# Reading a nanobody's interface with a BFN domain

The starting design is a 117-residue nanobody (VHH) that rests against its target using both its framework and its three complementarity-determining regions (CDRs). The target is a BFN domain-containing protein from a Planctomycetota bacterium. All structures and binding outcomes here come from computation, not measurement.

Target sequence: MERTEVRLSRLILVDNAEPQYLQLEEVAPTNERRKLTMVIGASEAEEIQRCMQKIDTPRPLTHELAFSLVQGLGGELREAVIHNLDEGTYFAQLYLEKAGENYAVDCRPSDAVALTLRGAAPIYVTEDVWSATANDD

Starting binder: EVQLVESGGGLVQTGGSLRLSCTASGSIRNMIFMGWYRQVPGTQYELVAGIASNGPKYYEDSVKGRFTISRDNAKNTLYLQMNSLKPEDTGMYYCAGIWEDSDRPSWGQGTQVTVSS

Predicted complex (target, then binder):
């Protein structure tokens, strides 16, 4: 499946407002650099901010614990893929590996961003998603 | 800094329609995100409808099917068509936008929408 690697380019925090926004951009574009802007909740934005800023918490929060569970079972986060856009909602999958076997786990794009930041794993967007974002009136 | 000026608010009866306009002092072609927010006094601003630079539109659940966001890049204007208005749509509506070269949103001064029973 055709896809391009992206990276988190901006976390956009709007004071005293809901929702918040995140922007991804292509890592190595062959033409103009394509970008995705998506709507995320405040708690998702806070987690991504912690990942970007490498903020430690006294007790592990949910995403740190989720990552530790994968590692505790001997797994590795290989990559994430944003693969669908349906009525303004983006869908992602995490791809895990353990003992040569591959597993796909459904997730929100905000969780995919947070976990790939923690694991230094790549994140991709499929060409189907890029095509779907061109629905501007 | 881009300036945003809203217009089109007013008093309308339940079931009526209004069209809000937001004119920017600069190009909206290079915005990251623009949208209409509503504030209930004493609460945070809530996005009612928005449009991302790459095309996707967002609508709050309570307005889906009734409101339509659109833009005219040549006029640097964002629109919100508000149909089938209800009393609960009453509020101050703000246009806001985020641009590549700014680290914070630009906000308009707001336009009042009042829907009477």
């Amino acid at each position: 499946m055709e896809r391009t690697e992206v990276r988190l380019s901006r976390l956009i925090l709007v004071d005293n407002a809901e929702p918040q926004y995140l922007q991804l951009e292509e890592v190595a574009p062959t033409n103009e650099r394509r970008k995705l802007t998506m709507v995320i909740g405040a708690s998702e934005a806070e987690e991504i901010q912690r990942c970007m800023q490498k903020i430690d918490t006294p007790r592990p929060l949910t995403h740190e614990l989720a990552f530790s569970l994968v590692q505790g079972l001997g797994g590795e986060l290989r990559e994430a893929v944003i693969h669908n856009l349906d009525e303004g909602t983006y869908f992602a999958q995490l791809y895990l590996e353990k003992a040569g076997e591959n597993y796909a786990v459904d997730c929100r794009p905000s969780d995919a961003v947070a976990l790939t930041l923690r694991g230094a794993a790549p994140i991709y967007v499929t060409e189907d998603v890029w095509s779907a974002t061109a629905n501007d009136d | 800094e881009v300036q945003l000026v809203e217009s089109g608010g007013g008093l309308v009866q339940t079931g009526g329609s209004l069209r809000l306009s937001c004119t920017a002092s600069g190009s909206i072609r290079n915005m990251i995100f623009m949208g209409w927010y509503r504030q209930v006094p004493g609460t945070q601003y809530e996005l009612v409808a928005g449009i991302a630079s790459n095309g996707p539109k967002y609508y709050e659940d309570s307005v889906k099917g009734r409101f339509t966001i659109s833009r005219d890049n040549a006029k640097n204007t964002l629109y919100l068509q508000m149909n089938s208005l209800k009393p609960e749509d009453t509020g101050m509506y703000y246009c806001a936008g985020i641009w590549e070269d700014s680290d914070r949103p630009s906000w308009g001064q707001g336009t009042q929408v009042t829907v009477s029973s």

Numbering runs sequentially along each chain rather than following an antibody scheme. In the binder's framework, Tyr45 and Leu47 make backbone-to-backbone hydrogen bonds with the target loop around Glu18, and Tyr37 hydrogen-bonds to target Tyr21. CDR1 lays Ile32 and Phe33 on the target's strands, while CDR2 reaches target Leu36, Val39 and the helical residue Thr133. CDR3 covers target Arg10, Ile12 and Val14, and binder Glu100 forms a salt bridge with target Lys35.

Each candidate changes the best binder so far, called the parent. Contacts can shift a little between models, even at unchanged positions.

## CDR3 and CDR2 along the target's strands

The first candidate changes Pro105 to Met in CDR3, where the proline rests against target Val14. Honestly, this mutant looks like an improvement in predicted binding, and it becomes the parent. Methionine meets the same valine, so the contacts alone do not explain the gain. Its flexible, nonpolar side chain may fit better, or removing proline may relax the backbone.

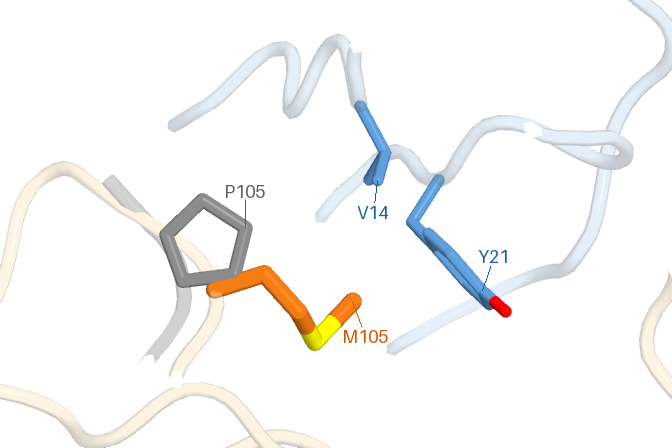
Pro105 to Met, with the old side chain in gray, the new one in orange, and target Val14 and Tyr21 in blue. Only one of the repeated predictions is pictured each time, with dashes for its possible hydrogen bonds; some don't hold up in repeat predictions, and the text doesn't count them.

Next come Asn54 to Gln in CDR2 and Asp103 to Asn in CDR3. Asn54 lies against target Leu36 and Thr133 and hydrogen-bonds to target Tyr90, while Asp103 only grazes target Arg10. Seemingly, this variant's predicted affinity is about the same as that of the parent, which stays. Gln54 merely brushes target Thr133 and Ala134, Asn103 remains peripheral, and binder Phe33 and Tyr58 lose contacts with target Thr37. Evidently some contacts can disappear at little predicted cost.

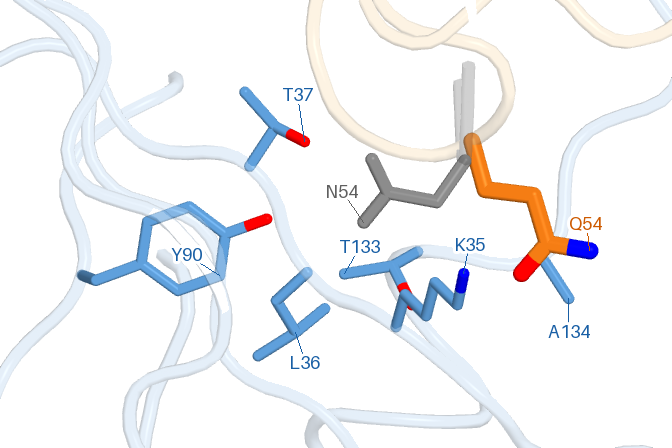
Asn54 to Gln, with target Leu36, Thr37, Tyr90, Thr133 and Ala134.

Another candidate combines Tyr58 to Ile in CDR2 with Ser102 to Thr in CDR3. Tyr58 touches target Val39 and Gly88 and hydrogen-bonds to the backbone of target Thr37; Ser102 bonds through its own backbone to target Arg10. With these changes, the binder may well bind just as before, according to the prediction, and neither is kept. Ile58 retains the Val39 contact without the hydrogen bond, and Thr102 preserves the backbone bond. Binder Ala52 gains contact with target Thr37 as Phe33 loses it, and binder Asn54 bonds to the backbone of target Lys35. Nonpolar contact may be enough at position 58, although these shifts could be compensating.

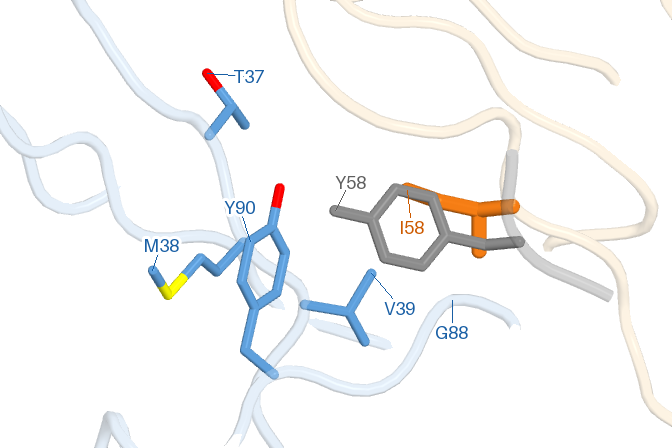
Tyr58 to Ile, beside target Thr37, Val39 and Gly88.

Ser53 to Asn alters a CDR2 residue that only skims target Thr37. On evaluation, this binder is predicted to bind about as strongly as the parent, so serine stays. Asn53 makes a glancing contact with target Asn135, and binder Phe33 loses its contact with target Thr37. The amide apparently finds no firm partner.

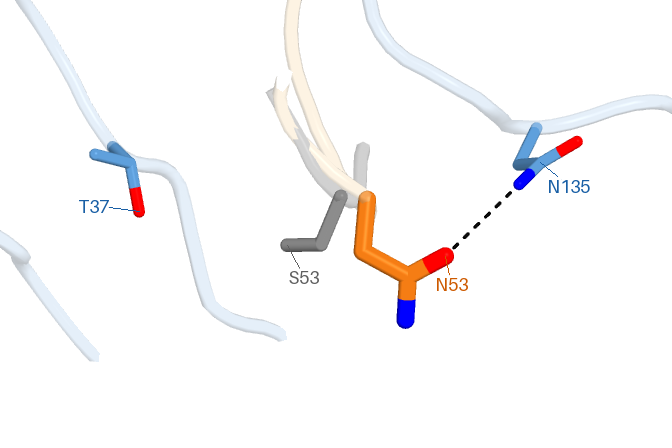
Ser53 to Asn, with target Thr37 and Asn135.

Trp99 to Gln replaces a large CDR3 aromatic that, in this parent, has only marginal contact with target Arg10. For the binder carrying Gln99, modelled association is on par with the parent, and the change is dropped. Glutamine is equally marginal, while binder Ile32 loses contact with target Arg10. Despite its size, the tryptophan ring probably contributes little.

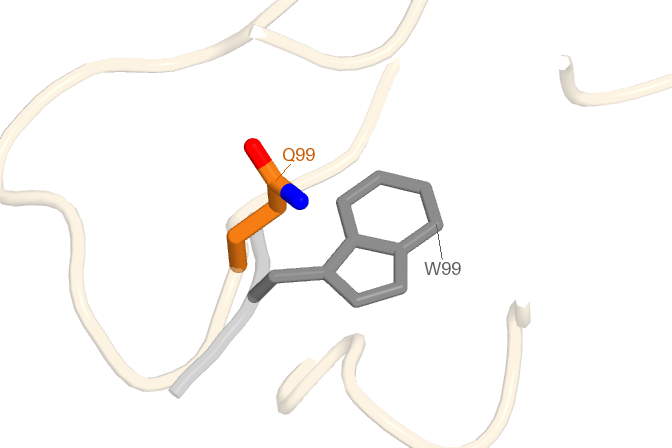
Trp99 to Gln, with no target residue near enough to be drawn.

## Around target Thr133 and Val39

The next candidate pairs Pro56 to Val in CDR2 with Arg104 to Glu in CDR3. Pro56 leans on target Thr133, whereas Arg104 has no stable target contact. This pair versus the parent in predicted binding: advantage to the variant, and both changes carry forward. Val56 still meets Thr133, and Glu104 finds no steady partner. Valine might suit the helix surface better, or the charge reversal might act at a distance, but their effects cannot be separated here.

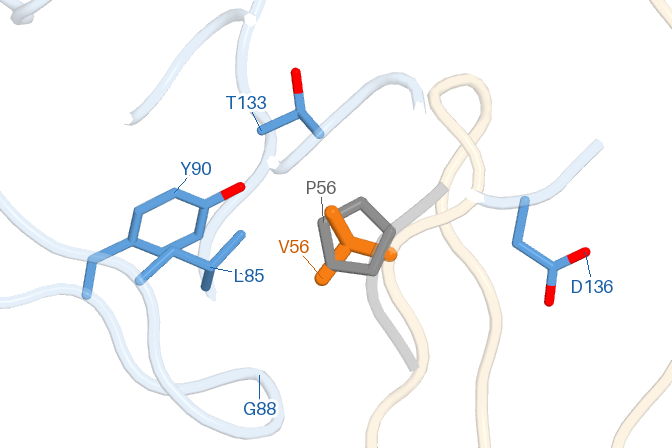
Pro56 to Val, with target Leu85, Tyr90, Thr133 and Asp136.

Tyr58 to Arg changes the residue that covers target Val39 and hydrogen-bonds to the backbone of target Thr37. Honestly, this mutant looks like a large step backward in predicted binding, and the parent stands. Arginine still reaches Val39 but lacks the hydrogen bond. Isoleucine also lacked that bond without a comparable penalty, so the likelier problem is placing a charged group, which prefers water, against a nonpolar patch.

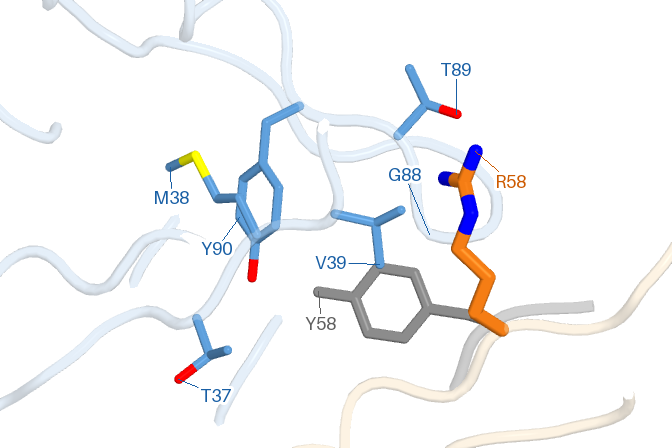
Tyr58 to Arg, beside target Thr37, Val39, Gly88 and Tyr90.

Tyr58 to Arg now comes together with Ile98 to Asp in CDR3. In the parent, Tyr58 engages target Thr37 and Val39, and Ile98 sits against target Ile12. Seemingly, this variant's computed affinity is far lower than the parent's, and it is set aside. The model cannot place the binder reliably, so there are no new contacts to interpret. Burying aspartate beside Ile12 could be costly, but Arg58 alone already causes a large drop.

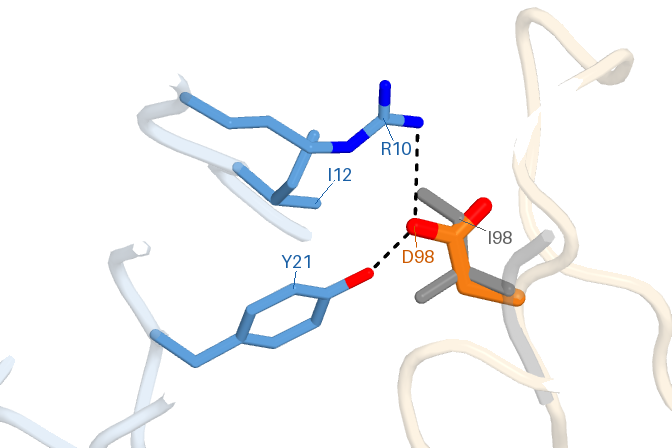
Ile98 to Asp, with target Arg10, Ile12 and Tyr21.

## The CDR2 turn and its surroundings

Met34 to Ile in CDR1 and Ser53 to Gly in CDR2 change residues with no persistent target contact. With this pair, the binder may well hold the target just as before, the model suggests, and the parent is retained. Neither replacement establishes a contact, which is consistent with the tie.

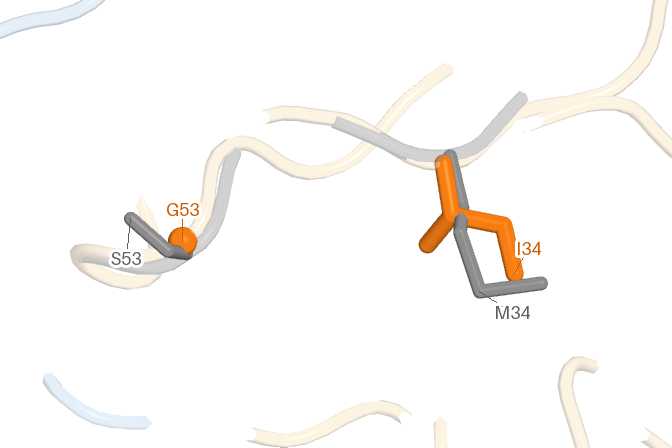
Ser53 to Gly and Met34 to Ile, with no target residue close enough to show.

Asn54 to Glu is tried with Trp99 to Leu. Here Asn54 touches target Thr133, and Trp99 just brushes target Arg10. Once evaluated, this binder is expected to bind about as strongly as the parent, so neither change is adopted. Glu54 keeps Thr133 and adds contact with target Leu36 and a hydrogen bond to the backbone of target Thr37; Leu99 stays marginal. Binder Phe33 and Ile98 pick up target Val39 and Tyr21, respectively, but binder Ile32 loses target Arg10 and Thr37. The gains and losses may cancel.

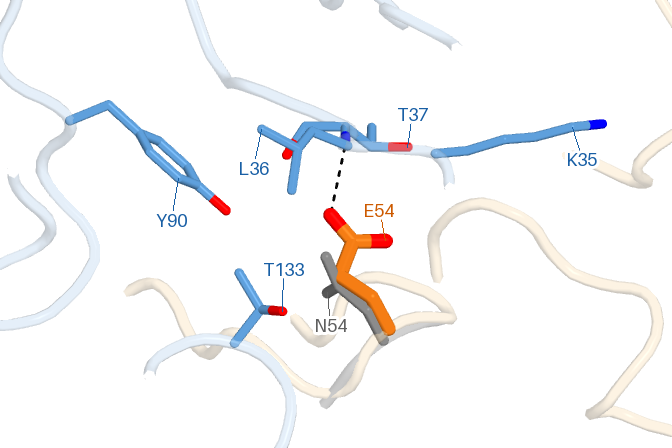
Asn54 to Glu, among target Leu36, Thr37, Tyr90 and Thr133.

Ser53 to Gly and Asn54 to Gln alter neighbors, the serine lacking a steady partner and the asparagine resting on target Thr133. For the binder carrying both, predicted association is favored over the parent, and it becomes the new parent. Gly53 makes no stable contact, but Gln54 nestles against target Leu36 and Thr133 and hydrogen-bonds to target Tyr90 and the backbone of target Thr37. Each change appeared earlier in a candidate that tied. Glycine's backbone freedom may help the longer glutamine settle, though those candidates differ elsewhere too, so cooperation remains an inference.

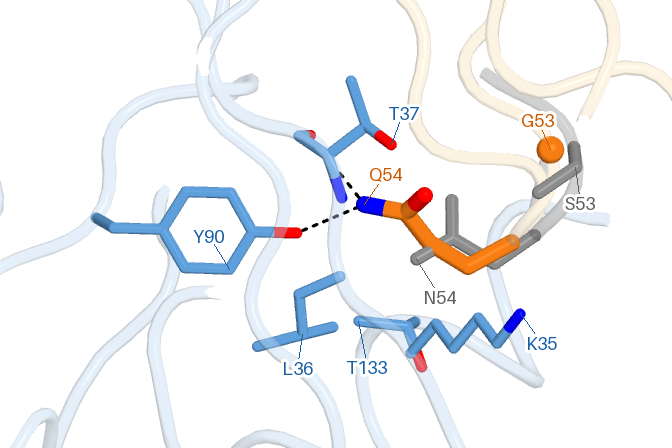
Asn54 to Gln and Ser53 to Gly, with target Leu36, Thr37, Tyr90 and Thr133.

## CDR3 beside target Arg10

Arg29 to Ser in CDR1 accompanies Ser102 to Thr. Arg29 has no lasting target contact, while the backbone of Ser102 hydrogen-bonds to target Arg10. This candidate versus the parent in modelled binding: a tie, so the parent stays. Ser29 finds no partner, Thr102 keeps the bond, and binder Met105 gains contact with target Tyr21. A bond made by the backbone can plausibly survive such a modest side-chain change.

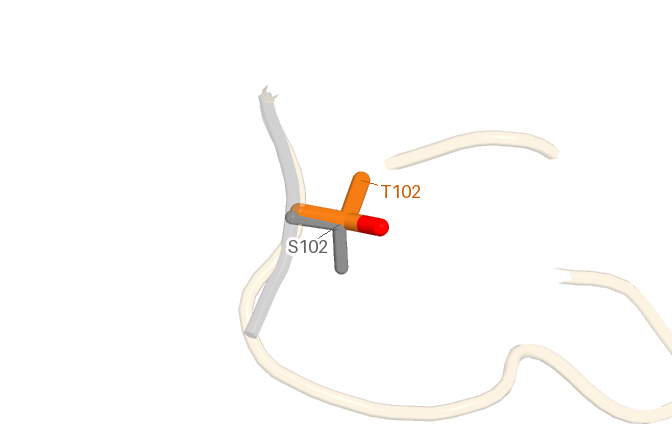
Ser102 to Thr, shown without any target residue.

Ile98 to Arg and Ser102 to Gly change the CDR3 residues that touch target Ile12 and bond to target Arg10, respectively. Honestly, this mutant looks like a major step backward in the prediction, and it is not kept. Arg98 gives up the nonpolar contact and puts a positive charge near target Arg10, while Gly102 loses the backbone bond. Binder Glu100 gains a salt bridge to Arg10 and binder Ala52 touches target Thr37, apparently too little to compensate. Charge repulsion and a looser loop are both plausible causes, and neither is isolated.

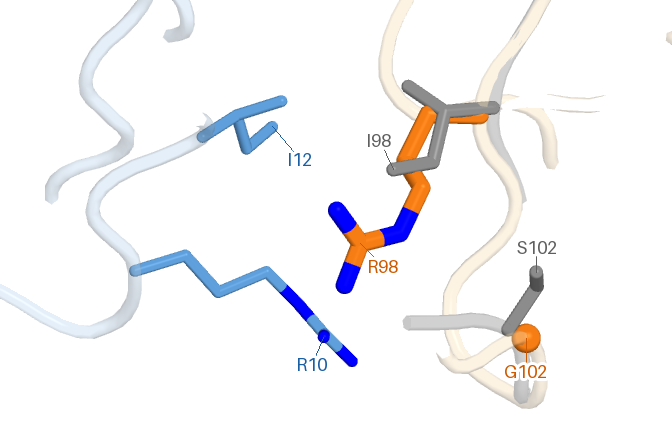
Ile98 to Arg and Ser102 to Gly, beside target Arg10 and Ile12.

## Across CDR2 and CDR1

Gln54 to Glu puts an acid in place of the amide that lies against target Leu36 and Thr133 and bonds to target Tyr90 and the Thr37 backbone. Seemingly, the variant's predicted affinity matches the parent's, and glutamine remains. Glu54 preserves these contacts except the Tyr90 bond, suggesting that reach and shape matter more here than that particular bond.

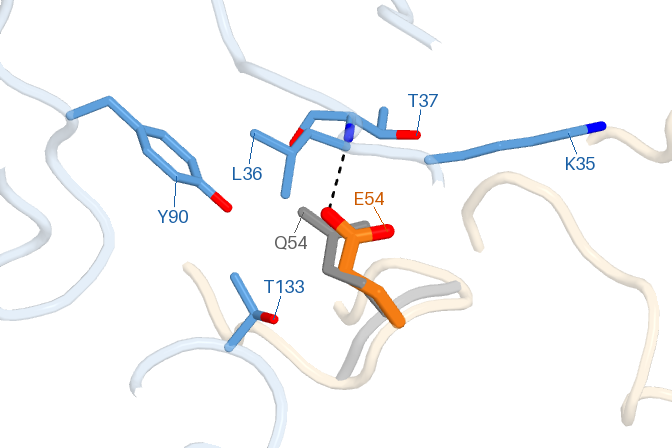
Gln54 to Glu, with target Lys35, Leu36, Thr37, Tyr90 and Thr133.

Asn30 to Asp changes a CDR1 residue without a steady target partner. With Asp30, the binder may well bind as before, by the model's estimate, and the parent is unchanged. Aspartate also makes no stable contact, so its charge probably faces solvent.

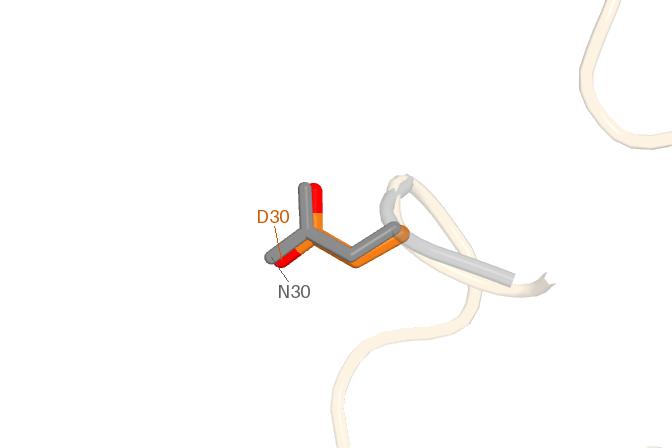
Asn30 to Asp, with no target residue within drawing distance.

Phe33 to Tyr in CDR1 is paired with Asp103 to Ala. Phe33 lies against target Tyr21 and Thr37, and Asp103 grazes target Arg10. Evaluated against the parent, this binder is predicted to bind about as strongly, and neither change is kept. Tyr33 retains the ring's contacts and adds target Val39, Ala103 stays peripheral, and binder Met105 gains contact with target Tyr21. Either aromatic ring appears to suit this surface.

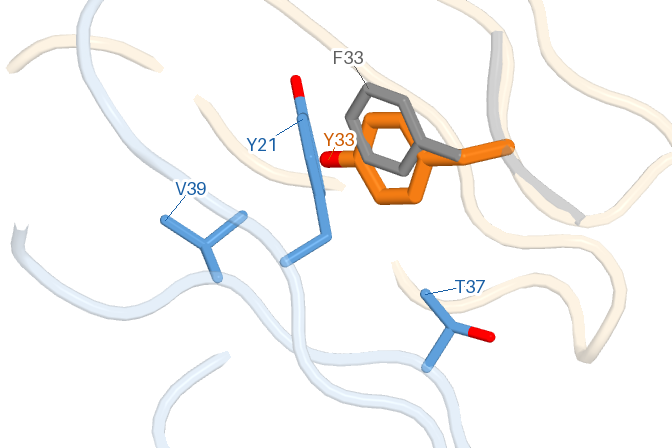
Phe33 to Tyr, beside target Tyr21, Thr37 and Val39.

## The whole interface

The best design overall carries Ser53 to Gly, Asn54 to Gln, Pro56 to Val, Arg104 to Glu and Pro105 to Met. Its predicted binding is far better than that of the starting design. The interface is modelled with confidence and includes a salt bridge from framework Arg71 to target Asp137.

Final binder: EVQLVESGGGLVQTGGSLRLSCTASGSIRNMIFMGWYRQVPGTQYELVAGIAGQGVKYYEDSVKGRFTISRDNAKNTLYLQMNSLKPEDTGMYYCAGIWEDSDEMSWGQGTQVTVSS

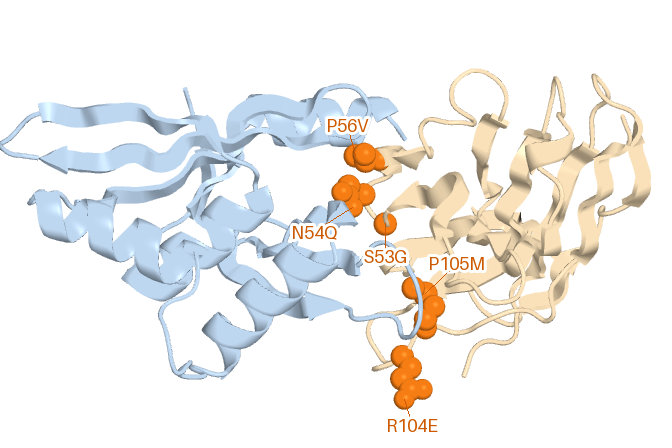
The final complex, with the target in pale blue, the binder in pale orange, and side chains that differ from the start as orange spheres.

Against this target, the predictions favor uncharged side chains with substantial nonpolar surface at binder position 58, where tyrosine or isoleucine covers target Val39, and probably at 98, where isoleucine meets target Ile12. They favor methionine over proline at 105, although its contact with target Val14 is not evident in the final model. In CDR2, they favor glutamine or glutamate at 54 beside Gly53, reaching target Leu36, Thr133 and the Thr37 backbone. Binder Val56 and Glu104 are supported only as a pair.

The modelled interface also rests on an aromatic ring at binder position 33, CDR3 backbone bonds to target Arg10, and the salt bridge from binder Glu100 to target Lys35. The framework's hold on target Asn16 through Pro19 and Tyr21 persists, though no change tests it. Above all, the predictions favor avoiding arginine at binder position 58. They also argue against charge at 98 and glycine at 102, with less certainty because those changes never appear alone.